# Designing an antibody Fv against a MOSC domain

The target is a MOSC domain-containing protein from an Acidimicrobiia bacterium: MAHVTGIHISEDTWPGRPHSVEEVEAIAGQGLVGDRKFGARRQISIVSTEELDEAAAKLGDAIPMGSTRRQITISEGRFTREPGSAIRLGDVVVEVAGDCSPCDEMEESVGPGARAALVQLGGVVGAIVEGGVIRVGDPVEFE

The starting binder is an antibody Fv with heavy and light chains: VH: EVQLVESGGGLMRPGGSLKLSCAASGFTFSDYYMSWVRQTPEKRLEWVAYISWNSNLKYYADTEKGRFTISRDNAKNTLYLQLSSLKIEDTAMYYCVRDTLNDGEFDYWGQGTSVTVSS VL: DIKMTQSPSSMYASLGERVTFTCKASQDFGGYLSWFQQRPGKSPKTLIYRTSRLADGVPSRFSGSGSGQDYSLTISSLEYEDMGVYFCLQNLYTPLTFGGGTKLELK

A model of the two together, with the target as the first chain:
């Protein structure tokens, strides 16, 4: 069963370095409390270890947890990017809003070639439709 | 090629209502957020609203007014803006804008449709 | 709300000159700043996104820079088709907010 394996928050101005936390409050319509993107249009980003392992194989190198700059890492699963997709993280419900596109900041964090390796494997961005507290270890359901 | 064509503008009296439409073509409409942006007679640009690709999230520049409603019909590749309780200060050119989340935000703009509110 | 201030409201320059537009924000928004050009009688067109990234089809004479609260758009060598009004936008926090614009006219 999929579960939350990591939570990474960045409080610093751009470009901040993420640090791991054991839990985070998610506010519907706003984002993760304490993260610099709180109140932003992109409320939450989620990546899976299953997709990252595939990307690491394409890259030929490890991709450390948190290096992709995604906020929530889950143990397994492959995302659909279809309209109406939802992900439950414990009591929190996220509606998938789209692919989380690789960017220059992500490539600087992970290393050369990461942008190409993470195409369609770098997770999704979403909107929080039901808030709560997300904790490392929380169950993950694809709805 | 990406095309956005607005329609439905016109002359209105205060208190009236209009529904603006934006026909989209040349891209997969349901993969994008969409925005409305207006330009006042003083040439200021004002963001009005955006809507998520499946309509589950809608945001407005002035939620206390409650006068405008953004909507979309992905089967018809059409974005809408319902303007109600119109005021003179709503006089503007209304632009339909393709709205990306990751890169190139507001990357394509329509030609606009004119709304004039006068008594 | 994040206020975006562009000044001056208008400027004059000659063909071939280097022109710089400025945009100042009331607070940091992570560099999600876009620049738009509106030529006379036309709808706005996106020039720059994410502070410094050139939109597709935009000539390389345009460049953007900045961080924190202070941002610039530069035209390295002014051409006739560059006349118009230039707007900035912070595109991270709702409500999304535009600057007031700077009108560029030829001498």
């Amino acid at each position: 069963m999929a579960h939350v394996t990591g939570i990474h928050i960045s409080e610093d101005t751009w470009p901040g370095r993420p640090h791991s936390v054991e839990e985070v409050e998610a506010i519907a319509g706003q984002g993760l409390v304490g993260d610099r993107k709180f109140g932003a249009r992109r409320q939450i980003s989620i990546v899976s270890t299953e997709e990252l392992d595939e990307a690491a194989a394409k890259l030929g190198d490890a991709i450390p947890m948190g290096s992709t700059r995604r906020q929530i890492t889950i143990s397994e699963g492959r995302f659909t990017r279809e309209p109406g997709s939802a992900i439950r993280l414990g009591d929190v419900v996220v509606e998938v809003a789209g692919d989380c596109s690789p960017c220059d900041e992500m490539e600087e964090s992970v290393g050369p070639g990461a942008r190409a390796a993470l195409v369609q494997l770098g997770g999704v961005v979403g909107a929080i439709v039901e808030g709560g507290v997300i904790r490392v270890g929380d169950p993950v359901e694809f709805e | 090629e990406v095309q956005l064509v607005e329609s439905g503008g016109g002359l209105m009296r205060p208190g009236g209502s209009l529904k603006l439409s934006c026909a989209a073509s040349g891209f997969t409409f349901s993969d994008y957020y969409m925005s409305w942006v207006r330009q006042t007679p003083e040439k200021r640009l004002e963001w009005v609203a955006y809507i998520s690709w499946n309509s589950n999230l809608k945001y407005y520049a002035d939620t206390e007014k409650g006068r405008f409603t953004i909507s979309r019909d992905n089967a018809k590749n059409t974005l809408y803006l319902q303007l109600s309780s119109l005021k003179i200060e709503d006089t503007a050119m209304y632009y339909c804008v393709r709205d990306t989340l990751n890169d190139g935000e507001f990357d394509y703009w329509g030609q606009g449709t004119s709304v004039t509110v006068s008594s | 709300d994040i206020k975006m201030t562009q000044s001056p409201s208008s400027m004059y320059a000659s063909l071939g000159e280097r022109v710089t537009f400025t945009c100042k924000a009331s607070q940091d928004f992570g560099g999600y700043l876009s620049w738009f050009q509106q030529r006379p009688g036309k709808s706005p067109k996106t020039l720059i996104y994410r502070t410094s990234r050139l939109a597709d089809g935009v000539p390389s004479r345009f460049s953007g820079s900045g961080s924190g609260q202070d941002y610039s758009l530069t035209i390295s060598s002014l051409e006739y088709e560059d006349m118009g009004v230039y707007f900035c936008l912070q595109n991270l926090y709702t409500p999304l907010t535009f600057g007031g614009g700077t009108k560029l006219e030829l001498k």

The site includes a positively charged target loop, Arg36 to Arg42, and a neighboring surface formed by Pro83, Gly84, the Glu95 to Asp99 strand and Ala127 to Val129. Residues are numbered sequentially along each chain, not by an antibody scheme. All structures and binding outcomes here come from computation, not experiment.

## Around target Arg41 and Glu95

What happens with aspartate in place of heavy Tyr50, tyrosine in place of heavy Trp53 and aspartate in place of light Asn91? The trio is predicted to strengthen binding greatly and becomes the working design. Heavy Tyr50 lies against target Arg41 and light Asn91 hydrogen-bonds to it; both aspartates instead form salt bridges with it, and light Asp91 also bridges to target Arg42. In CDR-H2, Tyr53 keeps tryptophan's contacts with target Pro83, Gly84 and Ala97, trading Val96 for Glu95. Charge pairing plausibly helps, though no single swap can claim the credit.

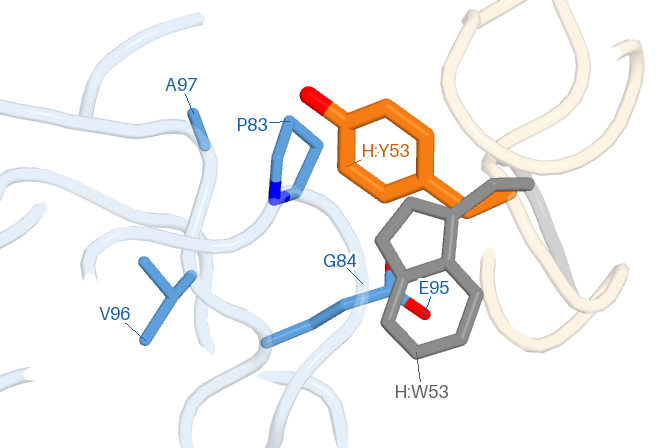
Tyrosine in place of heavy Trp53 near target Pro83, Glu95 and Ala97, with the old binder overlaid on the new pose (old side chain gray, new orange, target blue). These views use one predicted model apiece and draw its polar contacts as dashes; only those that persist from model to model count as bonds in the text.

How does the working design fare with glutamate in place of heavy Tyr53, tryptophan in place of light Tyr32 and serine in place of light Leu92? Predicted binding weakens, so the swaps are dropped. Heavy Glu53 loses most of the ring's packing and brings negative charge near target Glu95, a likely penalty. Light Trp32 still rests on target Arg42, while light Ser92 gives up leucine's contact with target Ala40.

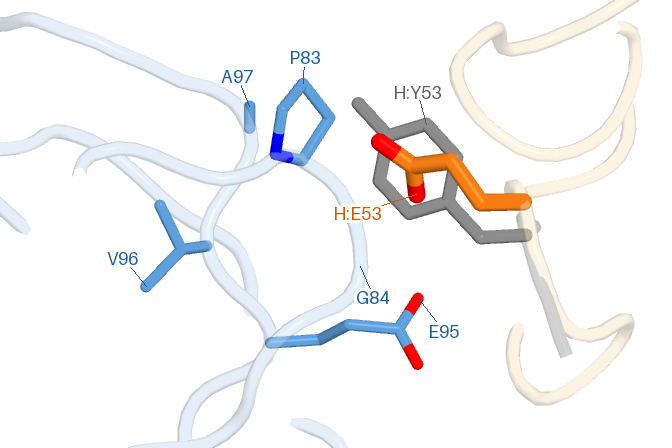
Glutamate in place of heavy Tyr53, beside target Gly84 and Glu95.

What about aspartate in place of heavy Asn102, threonine in place of light Tyr32 and leucine in place of light Asp91? This set is predicted to weaken binding sharply, leaving no reliable pose. Leucine cannot make light Asp91's salt bridges, threonine lacks the ring that covers target Arg42, and heavy Asp102 would sit near target Asp99. Any of these could contribute.

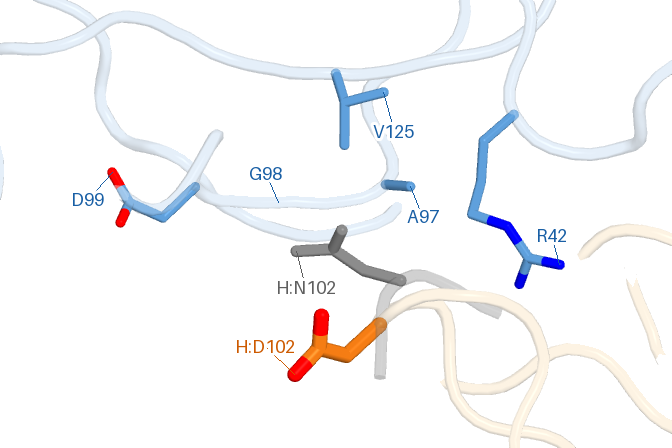
Aspartate in place of heavy Asn102, overlaid on the earlier pose near target Ala97, Gly98 and Asp99.

Suppose the swaps are lysine in place of heavy Tyr53, phenylalanine in place of light Tyr32 and aspartate in place of light Leu92? Binding is predicted to weaken greatly. Light Asp92 gains salt bridges to target Lys37 and Arg42, and light Phe32 keeps its Arg42 contact. Heavy Lys53 hydrogen-bonds to the target backbone but packs only against Pro83, while heavy Ser52 and Asn56 lose their bonds to target Glu95. Extra salt bridges do not guarantee a gain.

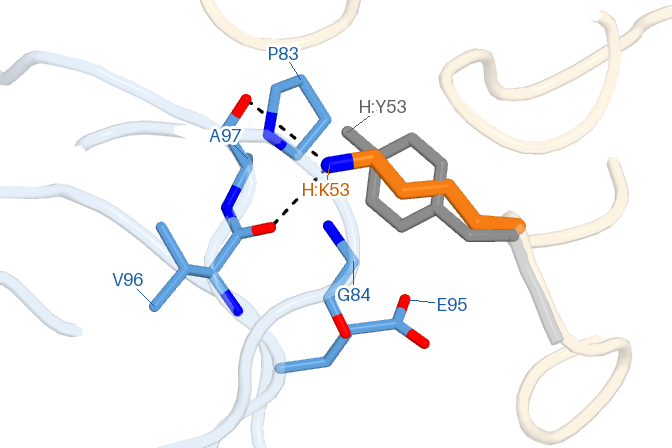
Lysine in place of heavy Tyr53, near target Pro83, Val96 and Ala97.

What follows from arginine in place of heavy Tyr53 and asparagine in place of light Asp91? A large weakening of binding is predicted, and the pose becomes uncertain. Asparagine cannot form salt bridges with target Arg41 and Arg42, and flexible arginine may cover the Pro83 patch less well than a ring.

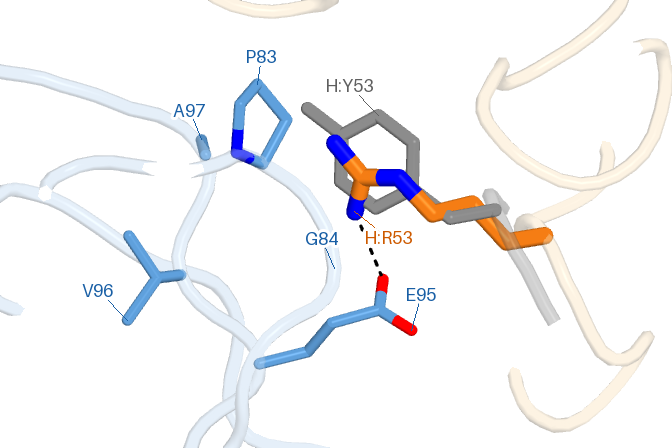
Arginine in place of heavy Tyr53, with target Pro83, Glu95 and Ala97.

And asparagine in place of heavy Asp99, with valine in place of light Thr94? Both keep their shape, yet they are predicted to weaken binding severely, with no dependable pose. Heavy Asp99 forms a salt bridge with target Arg41, whereas light Thr94 only grazes Gly39 and Arg41. The lost charge is the likelier cause, though it is not tested alone.

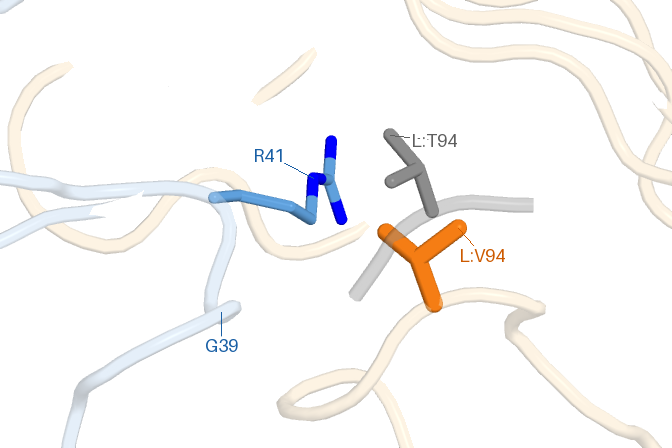
Valine in place of light Thr94, near target Gly39 and Arg41.

## The surrounding loops

What do aspartate in place of heavy Thr100 and tyrosine in place of light Phe29 do? They are predicted to strengthen binding, and both join the working design. Neither position touches the target steadily before or after, and light Leu92 even loses its contact with target Ala40. The contacts do not explain this gain.

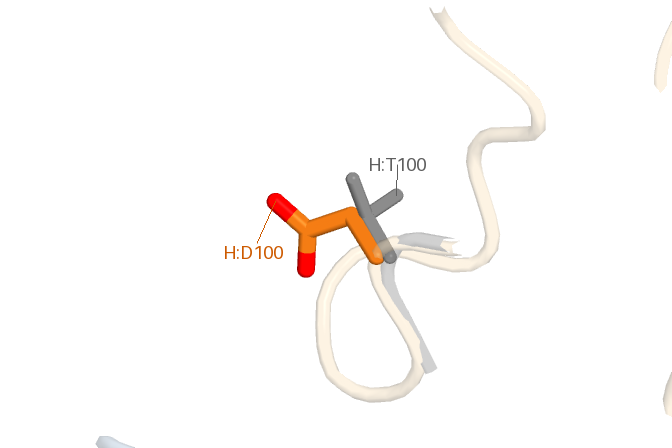
Aspartate in place of heavy Thr100, with no target residue close enough to draw.

How does the heavy chain take lysine in place of Tyr53, histidine in place of Asn54 and aspartate in place of Leu101? The prediction is much weaker binding, without a settled pose. The swaps remove the tyrosine ring, an asparagine that hydrogen-bonds to target Glu95, and a leucine nestled against target Arg41, Arg42 and Ala97. Burying charges where uncharged side chains fit may be costly.

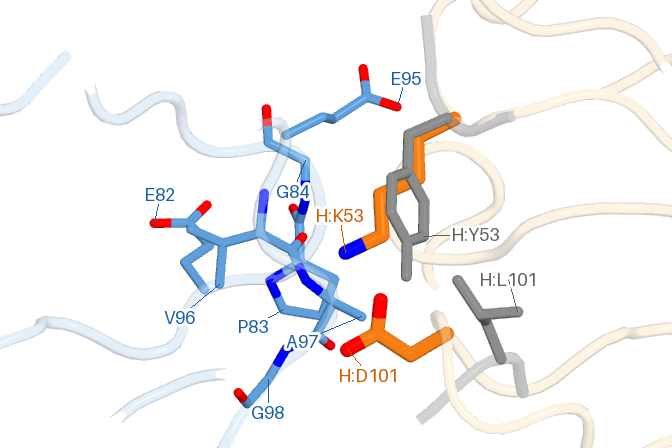
Lysine in place of heavy Tyr53 and aspartate in place of heavy Leu101, overlaid on the earlier pose by target Pro83, Glu95 and Ala97.

What comes of arginine in place of both heavy Leu57 and light Leu96? Modelled binding weakens drastically, and no trustworthy pose emerges. Heavy Leu57 lies against target Gly29 and Val129, and light Leu96 against Arg41. Arginine probably suits neither the nonpolar patch nor a spot beside another positive charge.

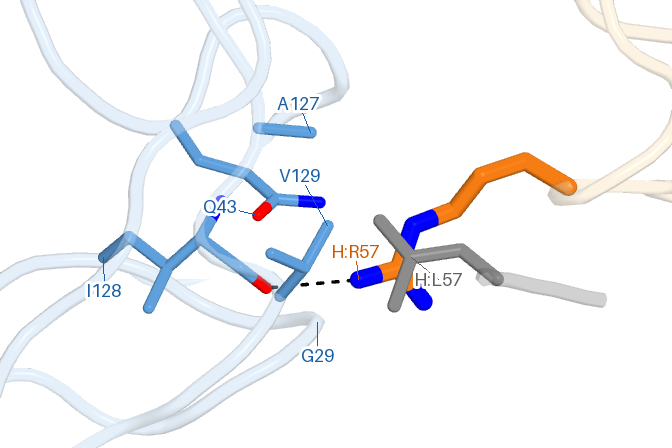
Arginine in place of heavy Leu57, near target Gly29, Ala127 and Val129.

Does phenylalanine in place of light Tyr93 matter? Predicted binding is essentially unchanged, and tyrosine stays. The ring still covers target Gly39 and Ala40, but the hydrogen bond to the Arg36 backbone disappears, suggesting that this bond adds little.

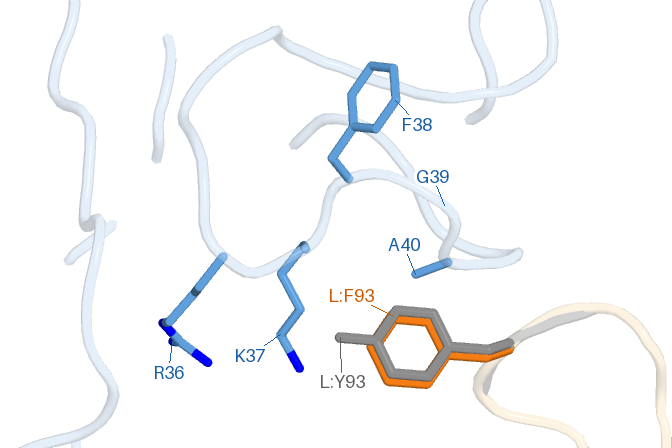
Phenylalanine in place of light Tyr93, beside target Arg36, Gly39 and Ala40.

What of isoleucine in place of heavy Leu101? Binding is predicted to hold steady, so leucine remains. Isoleucine loses packing with target Arg42 and Ala97 but keeps the Arg41 contact and the backbone hydrogen bond to Arg42, which appear to suffice.

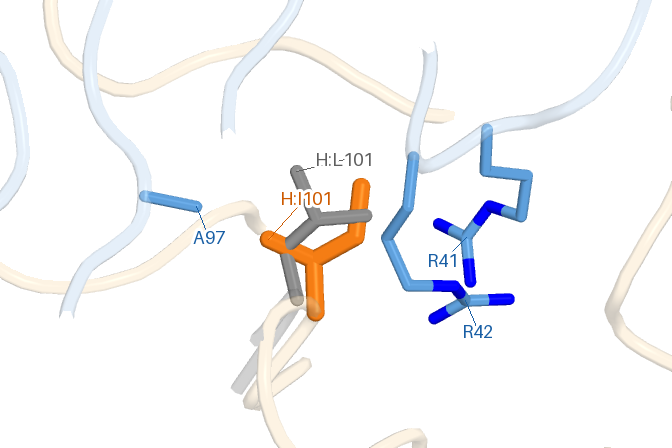
Isoleucine in place of heavy Leu101, with target Arg41, Arg42 and Ala97.

What if the heavy chain carries glycine in place of Ser30, alanine in place of Asp31 and histidine in place of Tyr59? Little change in binding is predicted, and none is kept. The two CDR-H1 swaps loosen contact with target Pro83 but remove a negative charge near Glu82. Heavy His59 still bonds to the target Gly29 backbone, though no longer to Gln43. These effects may be small or may cancel.

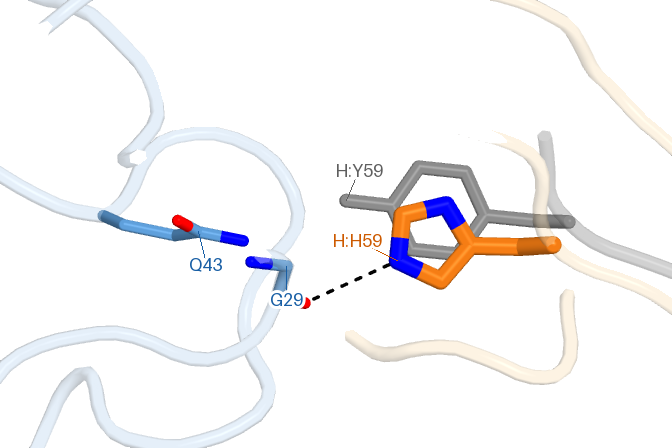
Histidine in place of heavy Tyr59, near target Gly29 and Gln43.

## The heavy loops and CDR-L3

How does asparagine in place of heavy Ser52 perform? It is predicted to weaken binding. It hydrogen-bonds to target Glu95 as serine does, but heavy Asn56 loses its own Glu95 bond and heavy Tyr53 leaves Ala97. The larger side chain seems to unsettle CDR-H2, despite some added light-chain contacts.

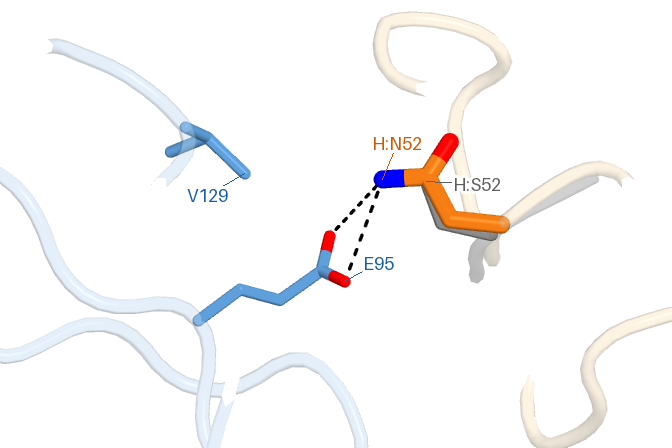
Asparagine in place of heavy Ser52, near target Glu95 and Val129.

What does phenylalanine in place of light Leu92 bring? This swap is predicted to strengthen binding and is carried forward. By now leucine offers only a backbone hydrogen bond to target Arg41. Phenylalanine keeps it and adds packing against Lys37 and Ala40, probably because its ring reaches farther along the loop. Elsewhere, heavy Leu57 gains contact with target Ala127, and heavy Tyr59 loses its Gly29 bond.

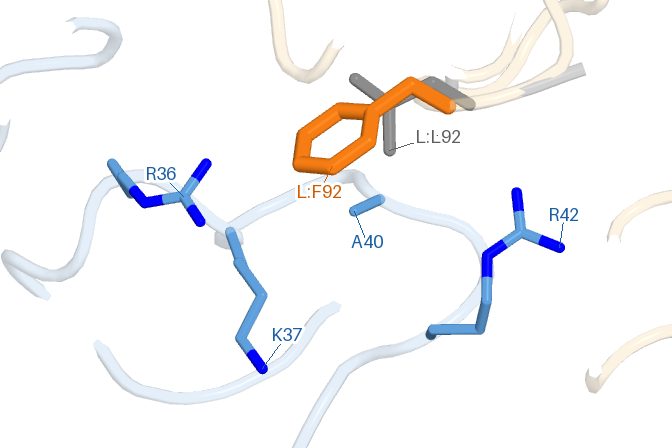
Phenylalanine in place of light Leu92, beside target Lys37 and Ala40.

What does aspartate in place of heavy Asn102 do alone? Predicted binding weakens greatly. Like asparagine, it packs against target Ala97 and Gly98 and bonds to the Asp99 backbone, but heavy Asn54 and Leu57 lose contacts farther away. Repulsion from target Asp99 is a reasonable inference, and it also fits the earlier round containing this swap.

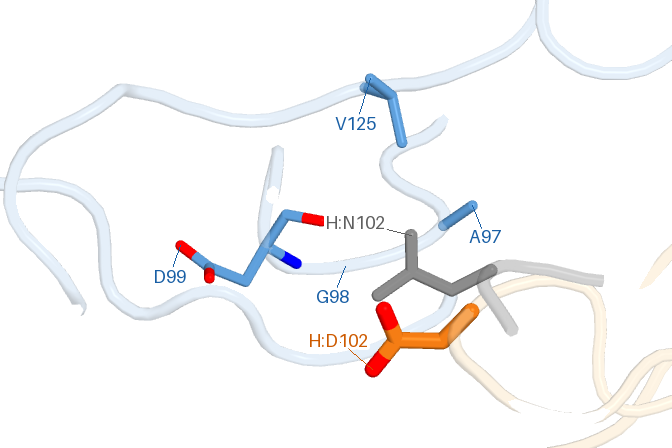
Aspartate in place of heavy Asn102, near target Ala97, Gly98 and Asp99.

What about phenylalanine in place of heavy Tyr33, glycine in place of heavy Ser35 and arginine in place of heavy Gly104? Together they are predicted to weaken binding steeply, and the pose cannot be placed with confidence. The original residues only brush the target, the first two at Arg41 and the glycine at Arg42. A bulky positive side chain there may crowd and repel Arg42, though the other swaps could share the blame.

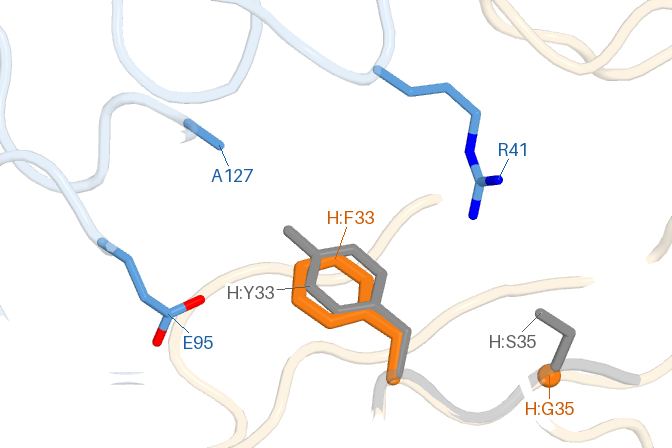
Phenylalanine in place of heavy Tyr33 and glycine in place of heavy Ser35, overlaid on the earlier pose near target Arg41, Glu95 and Ala127.

How do proline in place of heavy Ser52 and leucine in place of heavy Tyr53 fare? They are predicted to weaken binding by a wide margin. Proline cannot donate serine's hydrogen bond to target Glu95, and heavy Asn56 loses its bond too. Leucine keeps target Pro83 and Gly84 but no longer packs on Glu95 or Ala97. New backbone bonds to Glu95 and a salt bridge from heavy Glu105 to target Arg42 apparently fail to compensate.

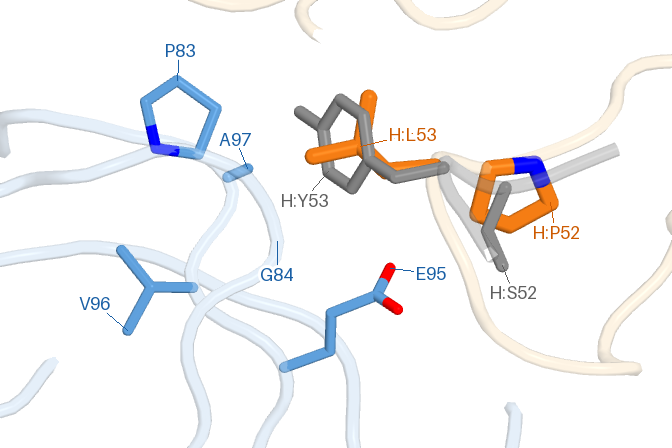
Proline in place of heavy Ser52 and leucine in place of heavy Tyr53, near target Pro83, Gly84 and Glu95.

## What this target wants

The best design carries heavy Asp50, Tyr53 and Asp100 with light Tyr29, Asp91 and Phe92, and is predicted to bind far more strongly than the start: VH: EVQLVESGGGLMRPGGSLKLSCAASGFTFSDYYMSWVRQTPEKRLEWVADISYNSNLKYYADTEKGRFTISRDNAKNTLYLQLSSLKIEDTAMYYCVRDDLNDGEFDYWGQGTSVTVSS VL: DIKMTQSPSSMYASLGERVTFTCKASQDYGGYLSWFQQRPGKSPKTLIYRTSRLADGVPSRFSGSGSGQDYSLTISSLEYEDMGVYFCLQDFYTPLTFGGGTKLELK

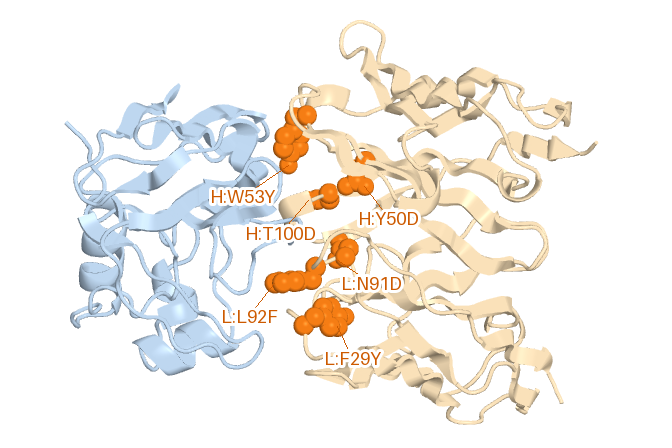
The final complex, with the target pale blue, the binder pale orange and side chains that differ from the start as orange spheres.

The predictions favor acidic side chains around target Arg41 and Arg42, at heavy 50, heavy 99 and light 91. They favor aromatic rings at light 92 and 93 along the same loop, and nonpolar packing from heavy 57, heavy 101 and light 96. Near target Glu95, they prefer a small serine at heavy 52, tyrosine at heavy 53 and a hydrogen-bonding asparagine at heavy 56. Heavy 102 does better as neutral asparagine than as aspartate.

The changes to avoid are a negative charge beside target Asp99 and a larger side chain at heavy 52. With less certainty, since these swaps come only in groups, the predictions also disfavor neutralizing the aspartates around target Arg41, adding arginines near that loop, and putting charges where leucines or heavy Tyr53 pack.